Side-chain changes in a nanobody designed against a head-to-tail stopper

The target is the head-to-tail stopper from Emilbogenvirinae.

Target sequence: MTDIAPLDSAPVFARTSTVTTVTVEVSGVPDITGSFHSKPIRPDRAKLVYHEAGTWRNNPVVSIEVSGPQVRKDGSESKNRSTFTVWHNRVEPWMLDMIEAVRPSTHPKTDDEGIG

Starting nanobody, numbered sequentially along the chain: QVQLVESGGGLVQAGGSLRLSCGASGTDRERIYMGWYRQASGKQRELVASIFWNGIIMYADSVKGRFTISRDNAKNTVYLQMNSLKPEDTAVYYCKAGPGESGIREAYWGQGTQVTVSS

Predicted starting complex, target first:
Amino acid sequence: MTDIAPLDSAPVFARTSTVTTVTVEVSGVPDITGSFHSKPIRPDRAKLVYHEAGTWRNNPVVSIEVSGPQVRKDGSESKNRSTFTVWHNRVEPWMLDMIEAVRPSTHPKTDDEGIG
Amino acid sequence: QVQLVESGGGLVQAGGSLRLSCGASGTDRERIYMGWYRQASGKQRELVASIFWNGIIMYADSVKGRFTISRDNAKNTVYLQMNSLKPEDTAVYYCKAGPGESGIREAYWGQGTQVTVSS
């Protein structure tokens, strides 16, 4: 049993009050729209921020910024890009899979309280 | 149950290349994604690259353009081609097989393989 002093050897993410940010390039995902008046985008990049403050104990709050070229009505990509912020309660199914795959993890977890 | 066996790690000079392999075996080898994660000393394990059965691919921004993930769909085997390696890529690399379907089965991890990039 080895306790390491948490502040001198740990990154800013070692304690319960930190957030963890992960940025990924994505491909093969569906086009998405943001607000009612925004053009759809073809995502090629996502930024996930795992928030601990104001979180569910078993489901951390995740904000997702998804960005990519805007998509014209004919399906072609524009040179213009947009970024959408997507909160946990509005994610598409592929985003749920992304959240799981990207989620920071150090060891296999016991799921005795995480799922139900 | 799934067993994951990683191979291909080692010591390489900066600018060099390595190819990692991860084979999945066992009775429940079909997973919604497989991927590579790494953990440097004193840091959290982080995504490097993942590939989903449905064709979605993700790369950490830090490895974009240098690493390529691929999958042999018939074998449940994934590969990570690592080019232009930097000392910052030094870490233990773990293979992960994600859940089967959403929330039904647990993810599995390999034992890890050390990659060390010297300057």
């Amino acid at each position: 049993m080895t306790d390491i002093a948490p502040l001198d050897s740990a990154p800013v993410f070692a304690r319960t009050s930190t957030v963890t940010t992960v940025t990924v390039e994505v491909s093969g995902v569906p086009d998405i729209t943001g607000s009612f008046h925004s053009k759809p985008i073809r995502p090629d990049r996502a930024k996930l921020v795992y928030h601990e403050a104001g979180t569910w104990r078993n489901n951390p709050v995740v904000s997702i910024e998804v960005s990519g070229p805007q998509v014209r009505k004919d399906g072609s990509e524009s040179k213009n890009r947009s970024t959408f912020t997507v909160w946990h309660n509005r994610v598409e199914p592929w985003m749920l899979d992304m959240i799981e795959a990207v989620r920071p993890s150090t060891h296999p977890k016991t799921d005795d309280e995480g799922i139900g | 149950q799934v067993q994951l066996v990683e191979s291909g790690g080692g010591l390489v000079q900066a600018g060099g290349s390595l190819r990692l392999s991860c084979g999945a075996s066992g009775t429940d080898r079909e997973r919604i994604y497989m991927g590579w994660y790494r953990q440097a000393s004193g840091k959290q394990r982080e995504l490097v690259a993942s590939i989903f059965w449905n064709g979605i691919i993700m790369y950490a921004d830090s490895v974009k353009g240098r690493f390529t993930i691929s999958r042999d769909n018939a074998k449940n085997t994934v590969y990570l081609q690592m080019n232009s390696l930097k000392p910052e890529d030094t870490a233990v690399y773990y293979c992960k097989a994600g859940p089967g379907e959403s929330g039904i089965r647990e993810a599995y991890w390999g034992q890890g393989t050390q990659v060390t990039v010297s300057s």

All structures and binding outcomes described here are computed, and none is an experimental measurement.

The first step changes the nanobody's isoleucine 32 to arginine and methionine 58 to isoleucine, and predicted affinity is higher. In CDR1, Arg32 keeps the old contact with Asp97 on the target's helix and adds a salt bridge, which isoleucine cannot form. In CDR2, Ile58 retains methionine's hydrophobic contacts with target Val26 and Met98 and also reaches Val24. The pose shifts, and the nanobody's Lys96 loses its salt bridge to target Glu100. Either change could explain the gain, and both enter the current lead.

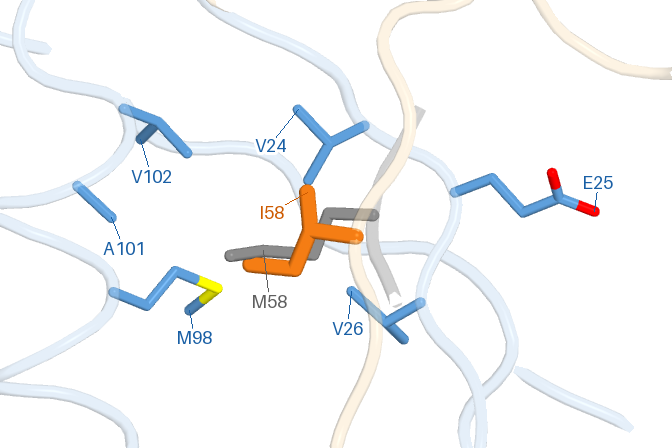
Methionine 58 to isoleucine near target Val24, Val26 and Met98, with the old side chain gray, the new one orange and target residues blue. Each close-up shows one of several predicted models, with close polar atoms joined by dashes; the text counts only contacts that most of the models share.

The next step changes tyrosine 59 to phenylalanine and lysine 96 to tyrosine. Predicted binding is much weaker, and the complex cannot be modelled with confidence. In the lead, Tyr59 pairs with Glu25 of a target strand through the backbone, which phenylalanine could also do. The loss of Lys96's positive charge near target Glu100 is a possible cause, though untested alone.

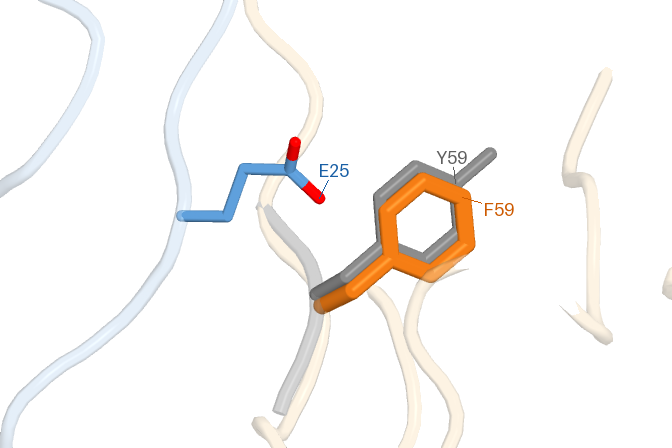
Tyrosine 59 to phenylalanine beside target Glu25, overlaid on the lead's pose.

Changing serine 50 to histidine and lysine 96 to valine also gives far lower predicted affinity and no reliable pose. The nanobody's small Ser50 just reaches target Ala101, so a ring may crowd the helix there. Lysine is again removed, however, and the two effects cannot be separated.

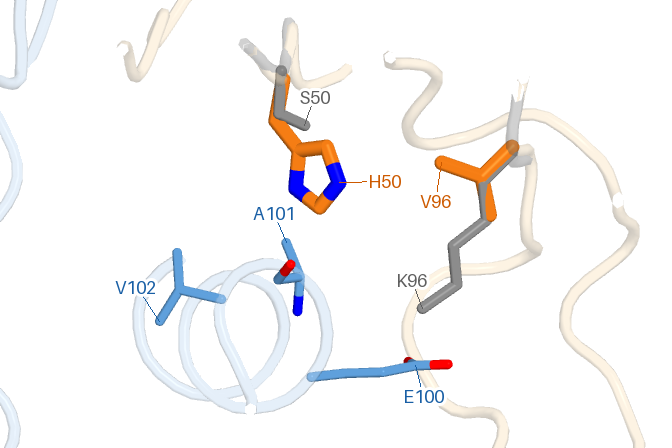
Serine 50 to histidine and lysine 96 to valine near target Glu100, Ala101 and Val102, overlaid on the lead's pose.

With arginine 32 changed to asparagine and isoleucine 57 to tyrosine, the design is inferior by the score. Asn32 offers target Asp97 a neutral hydrogen bond in place of the salt bridge. Tyr57 keeps the backbone hydrogen bond to target Ser27 and leans against that residue. As the pose shifts, Ile58 loses contact with target Met98, so the cost could lie in charge, packing or both.

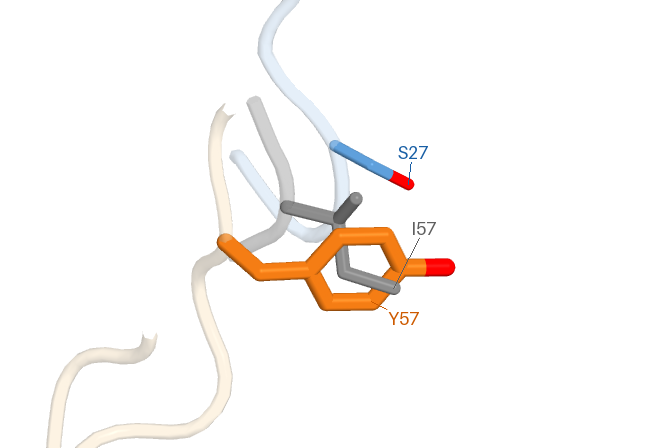
Isoleucine 57 to tyrosine beside target Ser27.

Arginine 32 to aspartate, together with proline 99 to alanine, makes predicted binding much weaker and leaves the pose uncertain. Aspartate puts a negative charge where arginine paired with target Asp97, so repulsion is plausible. The nanobody's Pro99, in CDR3, only grazes target Glu100 in the lead.

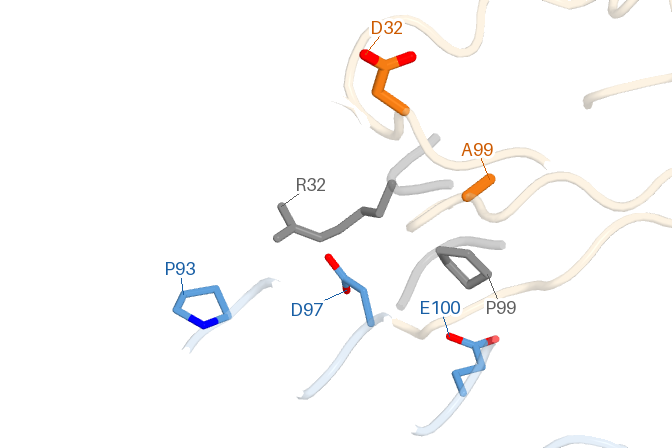
Arginine 32 to aspartate and proline 99 to alanine near target Pro93, Asp97 and Glu100, overlaid on the lead's pose.

When proline 99 to alanine is made alone, predicted affinity is essentially unchanged, and the lead stays. Alanine brushes target Glu100 much as proline does, although Ile58 slips from target Met98. This tolerance points to Asp32 as the main problem in the preceding step.

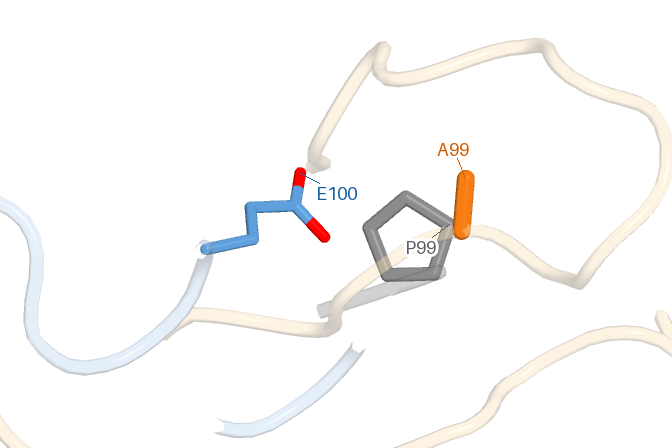
Proline 99 to alanine beside target Glu100.

A step combining arginine 32 to lysine with isoleucine 58 to arginine is greatly inferior by the score and yields no dependable pose. Lysine preserves the positive charge facing target Asp97. Arg58, by contrast, brings a long, charged side chain to the hydrophobic patch of target Val24, Val26 and Met98, where shedding its surrounding water would probably be costly.

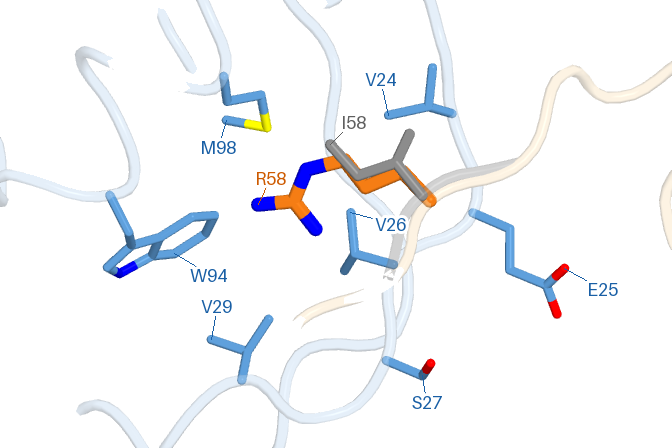
Isoleucine 58 to arginine among target residues including Val24, Val26 and Met98, overlaid on the lead's pose.

Predicted binding is weaker when tyrosine 33 becomes glycine and glycine 98 becomes serine. The nanobody's Tyr33 lies against target Glu100 and Ala101 and hydrogen-bonds to the glutamate, whereas neither new residue keeps a stable contact. The pose shifts and Arg32 loses target Asp97, suggesting that the ring helps seat CDR1 on the helix, though Ser98 may contribute to the decline.

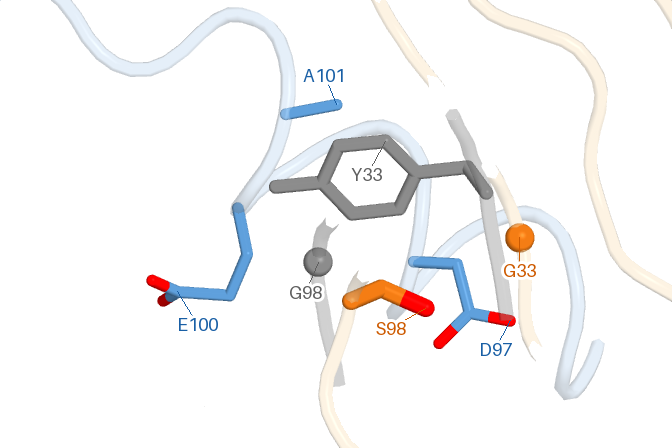
Tyrosine 33 to glycine and glycine 98 to serine near target Asp97, Glu100 and Ala101.

Arginine 32 to lysine on its own leaves predicted affinity about level, and arginine is retained. Lys32 still rests against target Asp97 but forms no salt bridge, so that bond appears dispensable, at least with a positive charge nearby. The result also implicates Arg58 in the large drop seen when the two were combined.

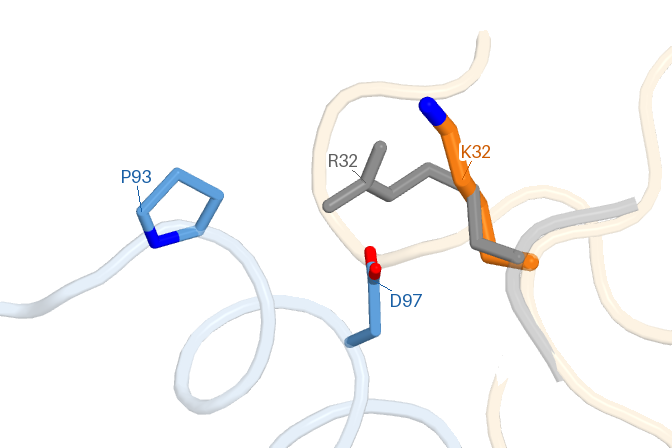
Arginine 32 to lysine near target Pro93 and Asp97.

The following step changes isoleucine 57 to arginine and proline 99 to serine, and predicted binding is stronger. Arg57 keeps the backbone pairing with target Ser27 and adds a further hydrogen bond to it, which suits a polar side chain beside a serine. Ser99 makes only glancing contact with target Asp97 and Glu100. In the shifted pose, the nanobody's Lys64 no longer lies close to the like-charged target Arg45. Neither change is isolated, and both pass into the current lead.

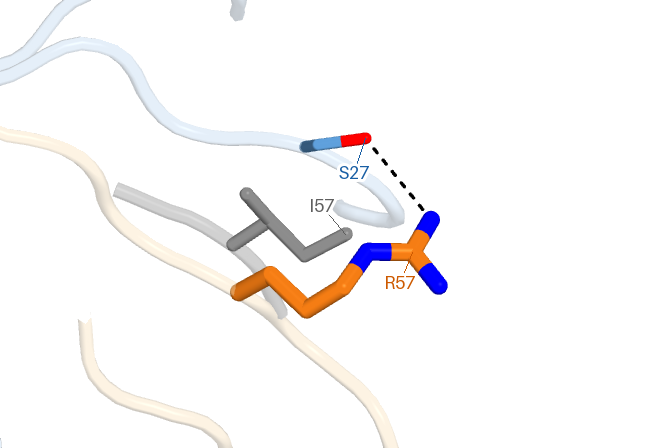
Isoleucine 57 to arginine beside target Ser27.

Changing arginine 105 to tyrosine makes no appreciable difference to the score. This CDR3 arginine only skims target Glu100, and tyrosine finds no lasting partner. The nanobody's Lys96 regains its salt bridge to that glutamate without evident benefit, and the change is not kept.

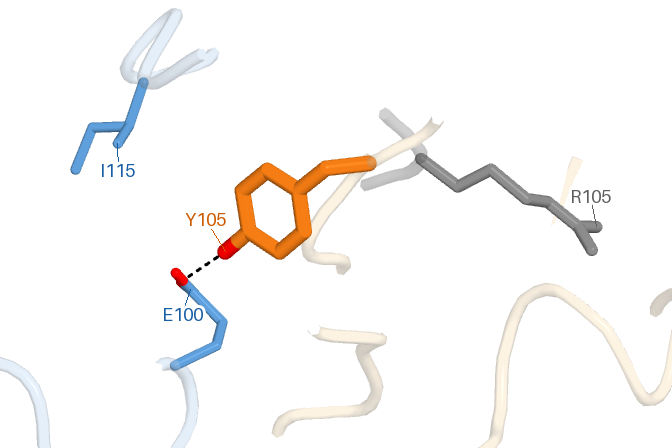
Arginine 105 to tyrosine near target Glu100 and Ile115.

Tyrosine 33 to alanine with arginine 57 to threonine gives much lower predicted affinity. Where the ring spans target Asp97, Glu100 and Ala101, alanine reaches only Asp97, and Thr57 keeps just the backbone bond to target Ser27. The pose moves, and the nanobody's Arg32 and Trp53 both lose their bonds to Asp97. The grip on the helix therefore seems to loosen well beyond the changed residue.

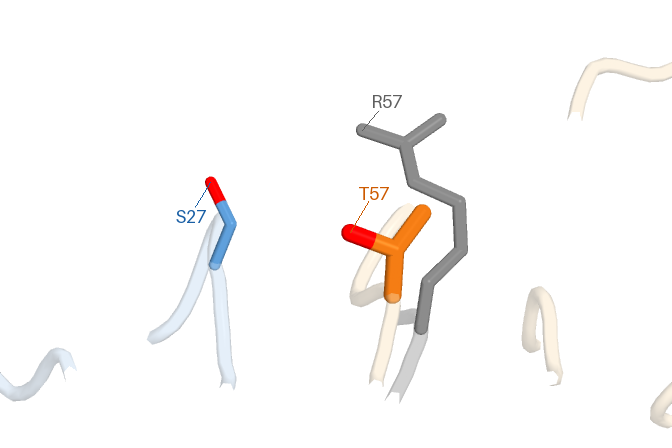
Arginine 57 to threonine beside target Ser27.

After serine 99 is changed to tyrosine and glycine 100 to lysine, predicted binding is about as strong as before, so the lead stands. Neither new residue engages the target consistently, and the backbone hydrogen bond from the nanobody's Gly100 to target Glu100 disappears. Arg105 instead meets target Leu96 and forms a salt bridge with Asp97, which may compensate.

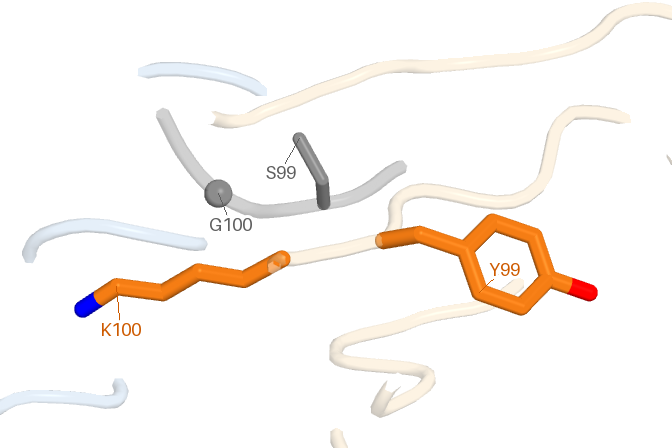
Serine 99 to tyrosine and glycine 100 to lysine, with the earlier nanobody overlaid on the new pose and no target residue near enough to draw.

Tyrosine 33 to alanine, now paired with arginine 57 to isoleucine, is inferior by the score. Ala33 has no persistent contact, and Ile57 retains only the backbone bond to target Ser27. As in each variant lacking the Tyr33 ring, Arg32 parts from target Asp97, which supports a positioning role for the tyrosine. The contacts do not clearly explain why the decline is smaller than with Thr57.

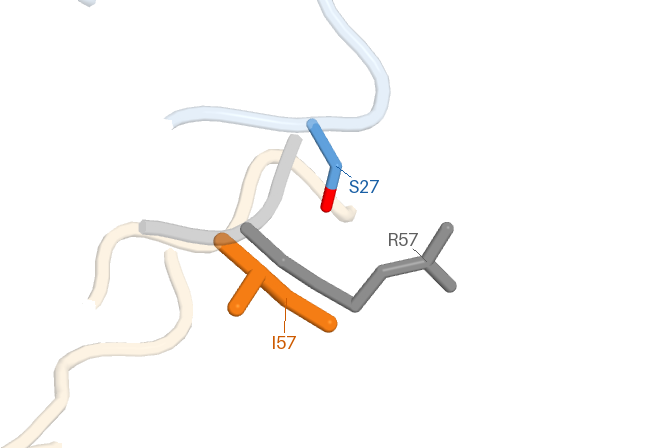
Arginine 57 to isoleucine beside target Ser27.

The single change of glycine 98 to leucine lowers predicted affinity sharply, and no convincing pose emerges. The nanobody's Gly98 has no stable target contact in the lead, so lost interactions cannot explain this. CDR3 may need glycine's backbone freedom here, or may lack room for a side chain, and either would fit the earlier decline with Ser98.

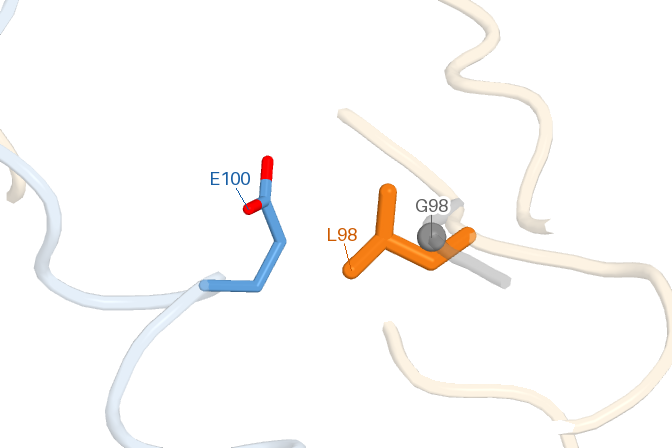
Glycine 98 to leucine near target Glu100.

With phenylalanine 52 changed to leucine, predicted affinity is higher. This CDR2 residue keeps its contacts with target Asp97 and Met98 and gains Trp94. The pose adjusts so that the nanobody's Leu47 and Ile58 reach target Val102 and Lys96 hydrogen-bonds to the backbone of target Glu100, while Tyr33 gives up its hydrogen bond. A smaller, branched hydrophobic side chain probably lets the helix settle more closely than a rigid ring allows. Leu52 joins the current lead.

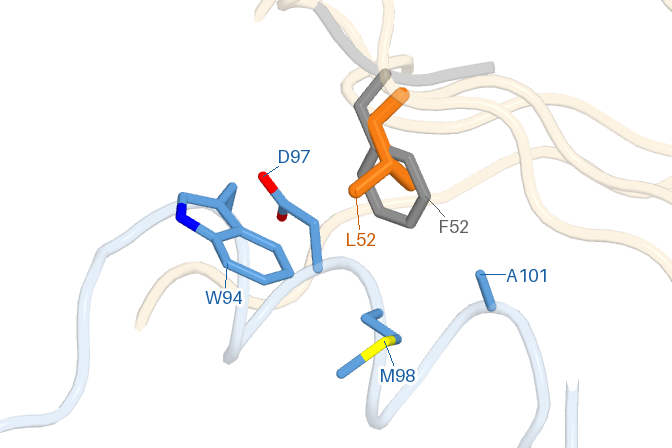
Phenylalanine 52 to leucine among target Trp94, Asp97, Met98 and Ala101.

Tyrosine 59 to aspartate leaves predicted binding little altered and is not adopted. The backbone hydrogen bond to target Glu25 survives, although Leu52 and Ile58 lose contact with target Met98 and Val26, respectively. Position 59 seems to act mainly through its backbone, making Tyr96 the likelier cause of the large drop seen alongside Phe59.

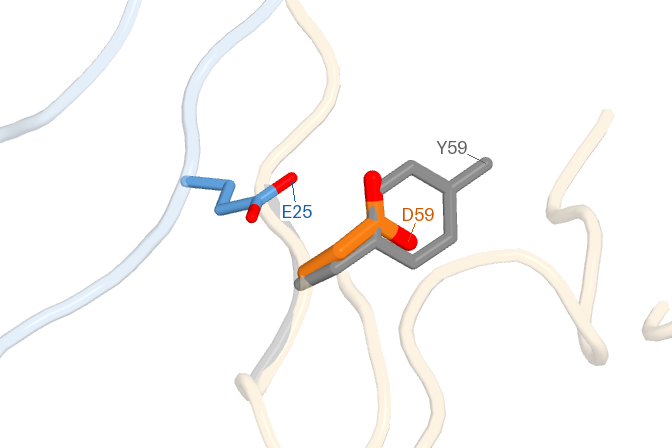
Tyrosine 59 to aspartate beside target Glu25.

Serine 50 to aspartate, combined with glycine 100 to serine, is far inferior by the score, and the pose is unreliable. In the lead, Ser50 sits just within reach of target Ala101, and the nanobody's Gly100 hydrogen-bonds through its backbone to target Asp97. Because position 100 tolerated lysine in an earlier setting, suspicion falls more on Asp50, which may bury a charge against the helix.

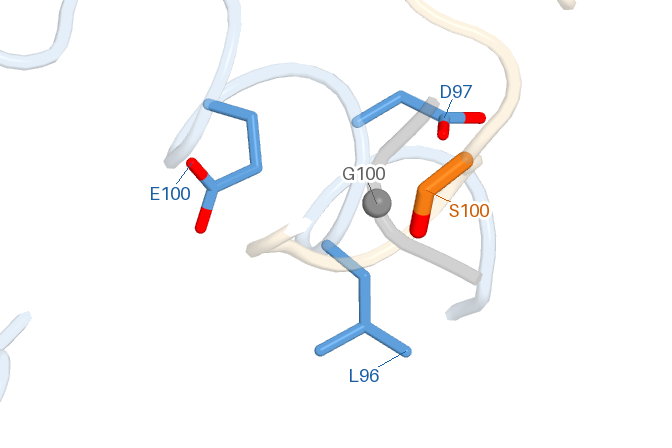
Glycine 100 to serine near target Leu96, Asp97 and Glu100, overlaid on the lead's pose.

The best design overall carries Arg32, Leu52, Arg57, Ile58 and Ser99. Its interface is modelled with confidence, and its predicted affinity is much higher than that of the starting nanobody.

Final sequence: QVQLVESGGGLVQAGGSLRLSCGASGTDRERRYMGWYRQASGKQRELVASILWNGIRIYADSVKGRFTISRDNAKNTVYLQMNSLKPEDTAVYYCKAGSGESGIREAYWGQGTQVTVSS

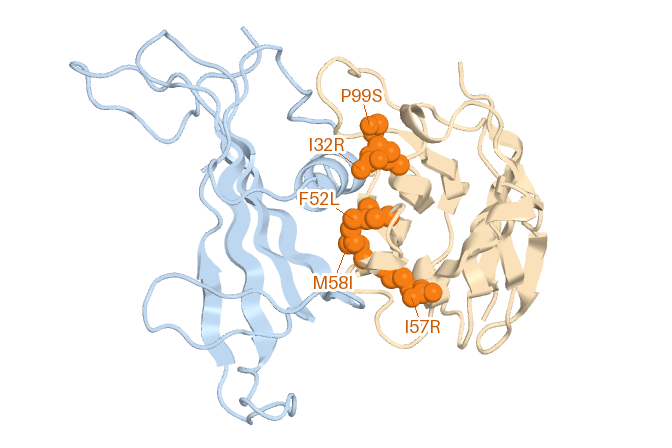
The final complex, with the target pale blue, the nanobody pale orange and side chains that differ from the start as orange spheres.

The predictions favor a binder that engages a strand and a helix of this target together. Nanobody positions 57 and 59 pair through their backbones with target Ser27 and Glu25. Arginine is the best-supported choice at 57, though never tested alone, while 59 appears permissive. Between strand and helix, medium-sized hydrophobic residues are favored: leucine at 52 against target Trp94 and Met98, and isoleucine at 58 against target Val24, Val26, Met98 and Val102.

Along the acidic face of the helix, the predictions favor arginine or lysine at nanobody position 32, opposite target Asp97, and tyrosine at 33, whose packing seems to matter more than its hydrogen bond. Ser50 and Lys96 are best retained, although the evidence comes only from paired changes, while positions 99 and 105 allow more variety. The features to avoid are a negative charge at 32, a charge in the hydrophobic patch at 58, a small residue at 33, bulk or charge at 50, and a large side chain in place of Gly98.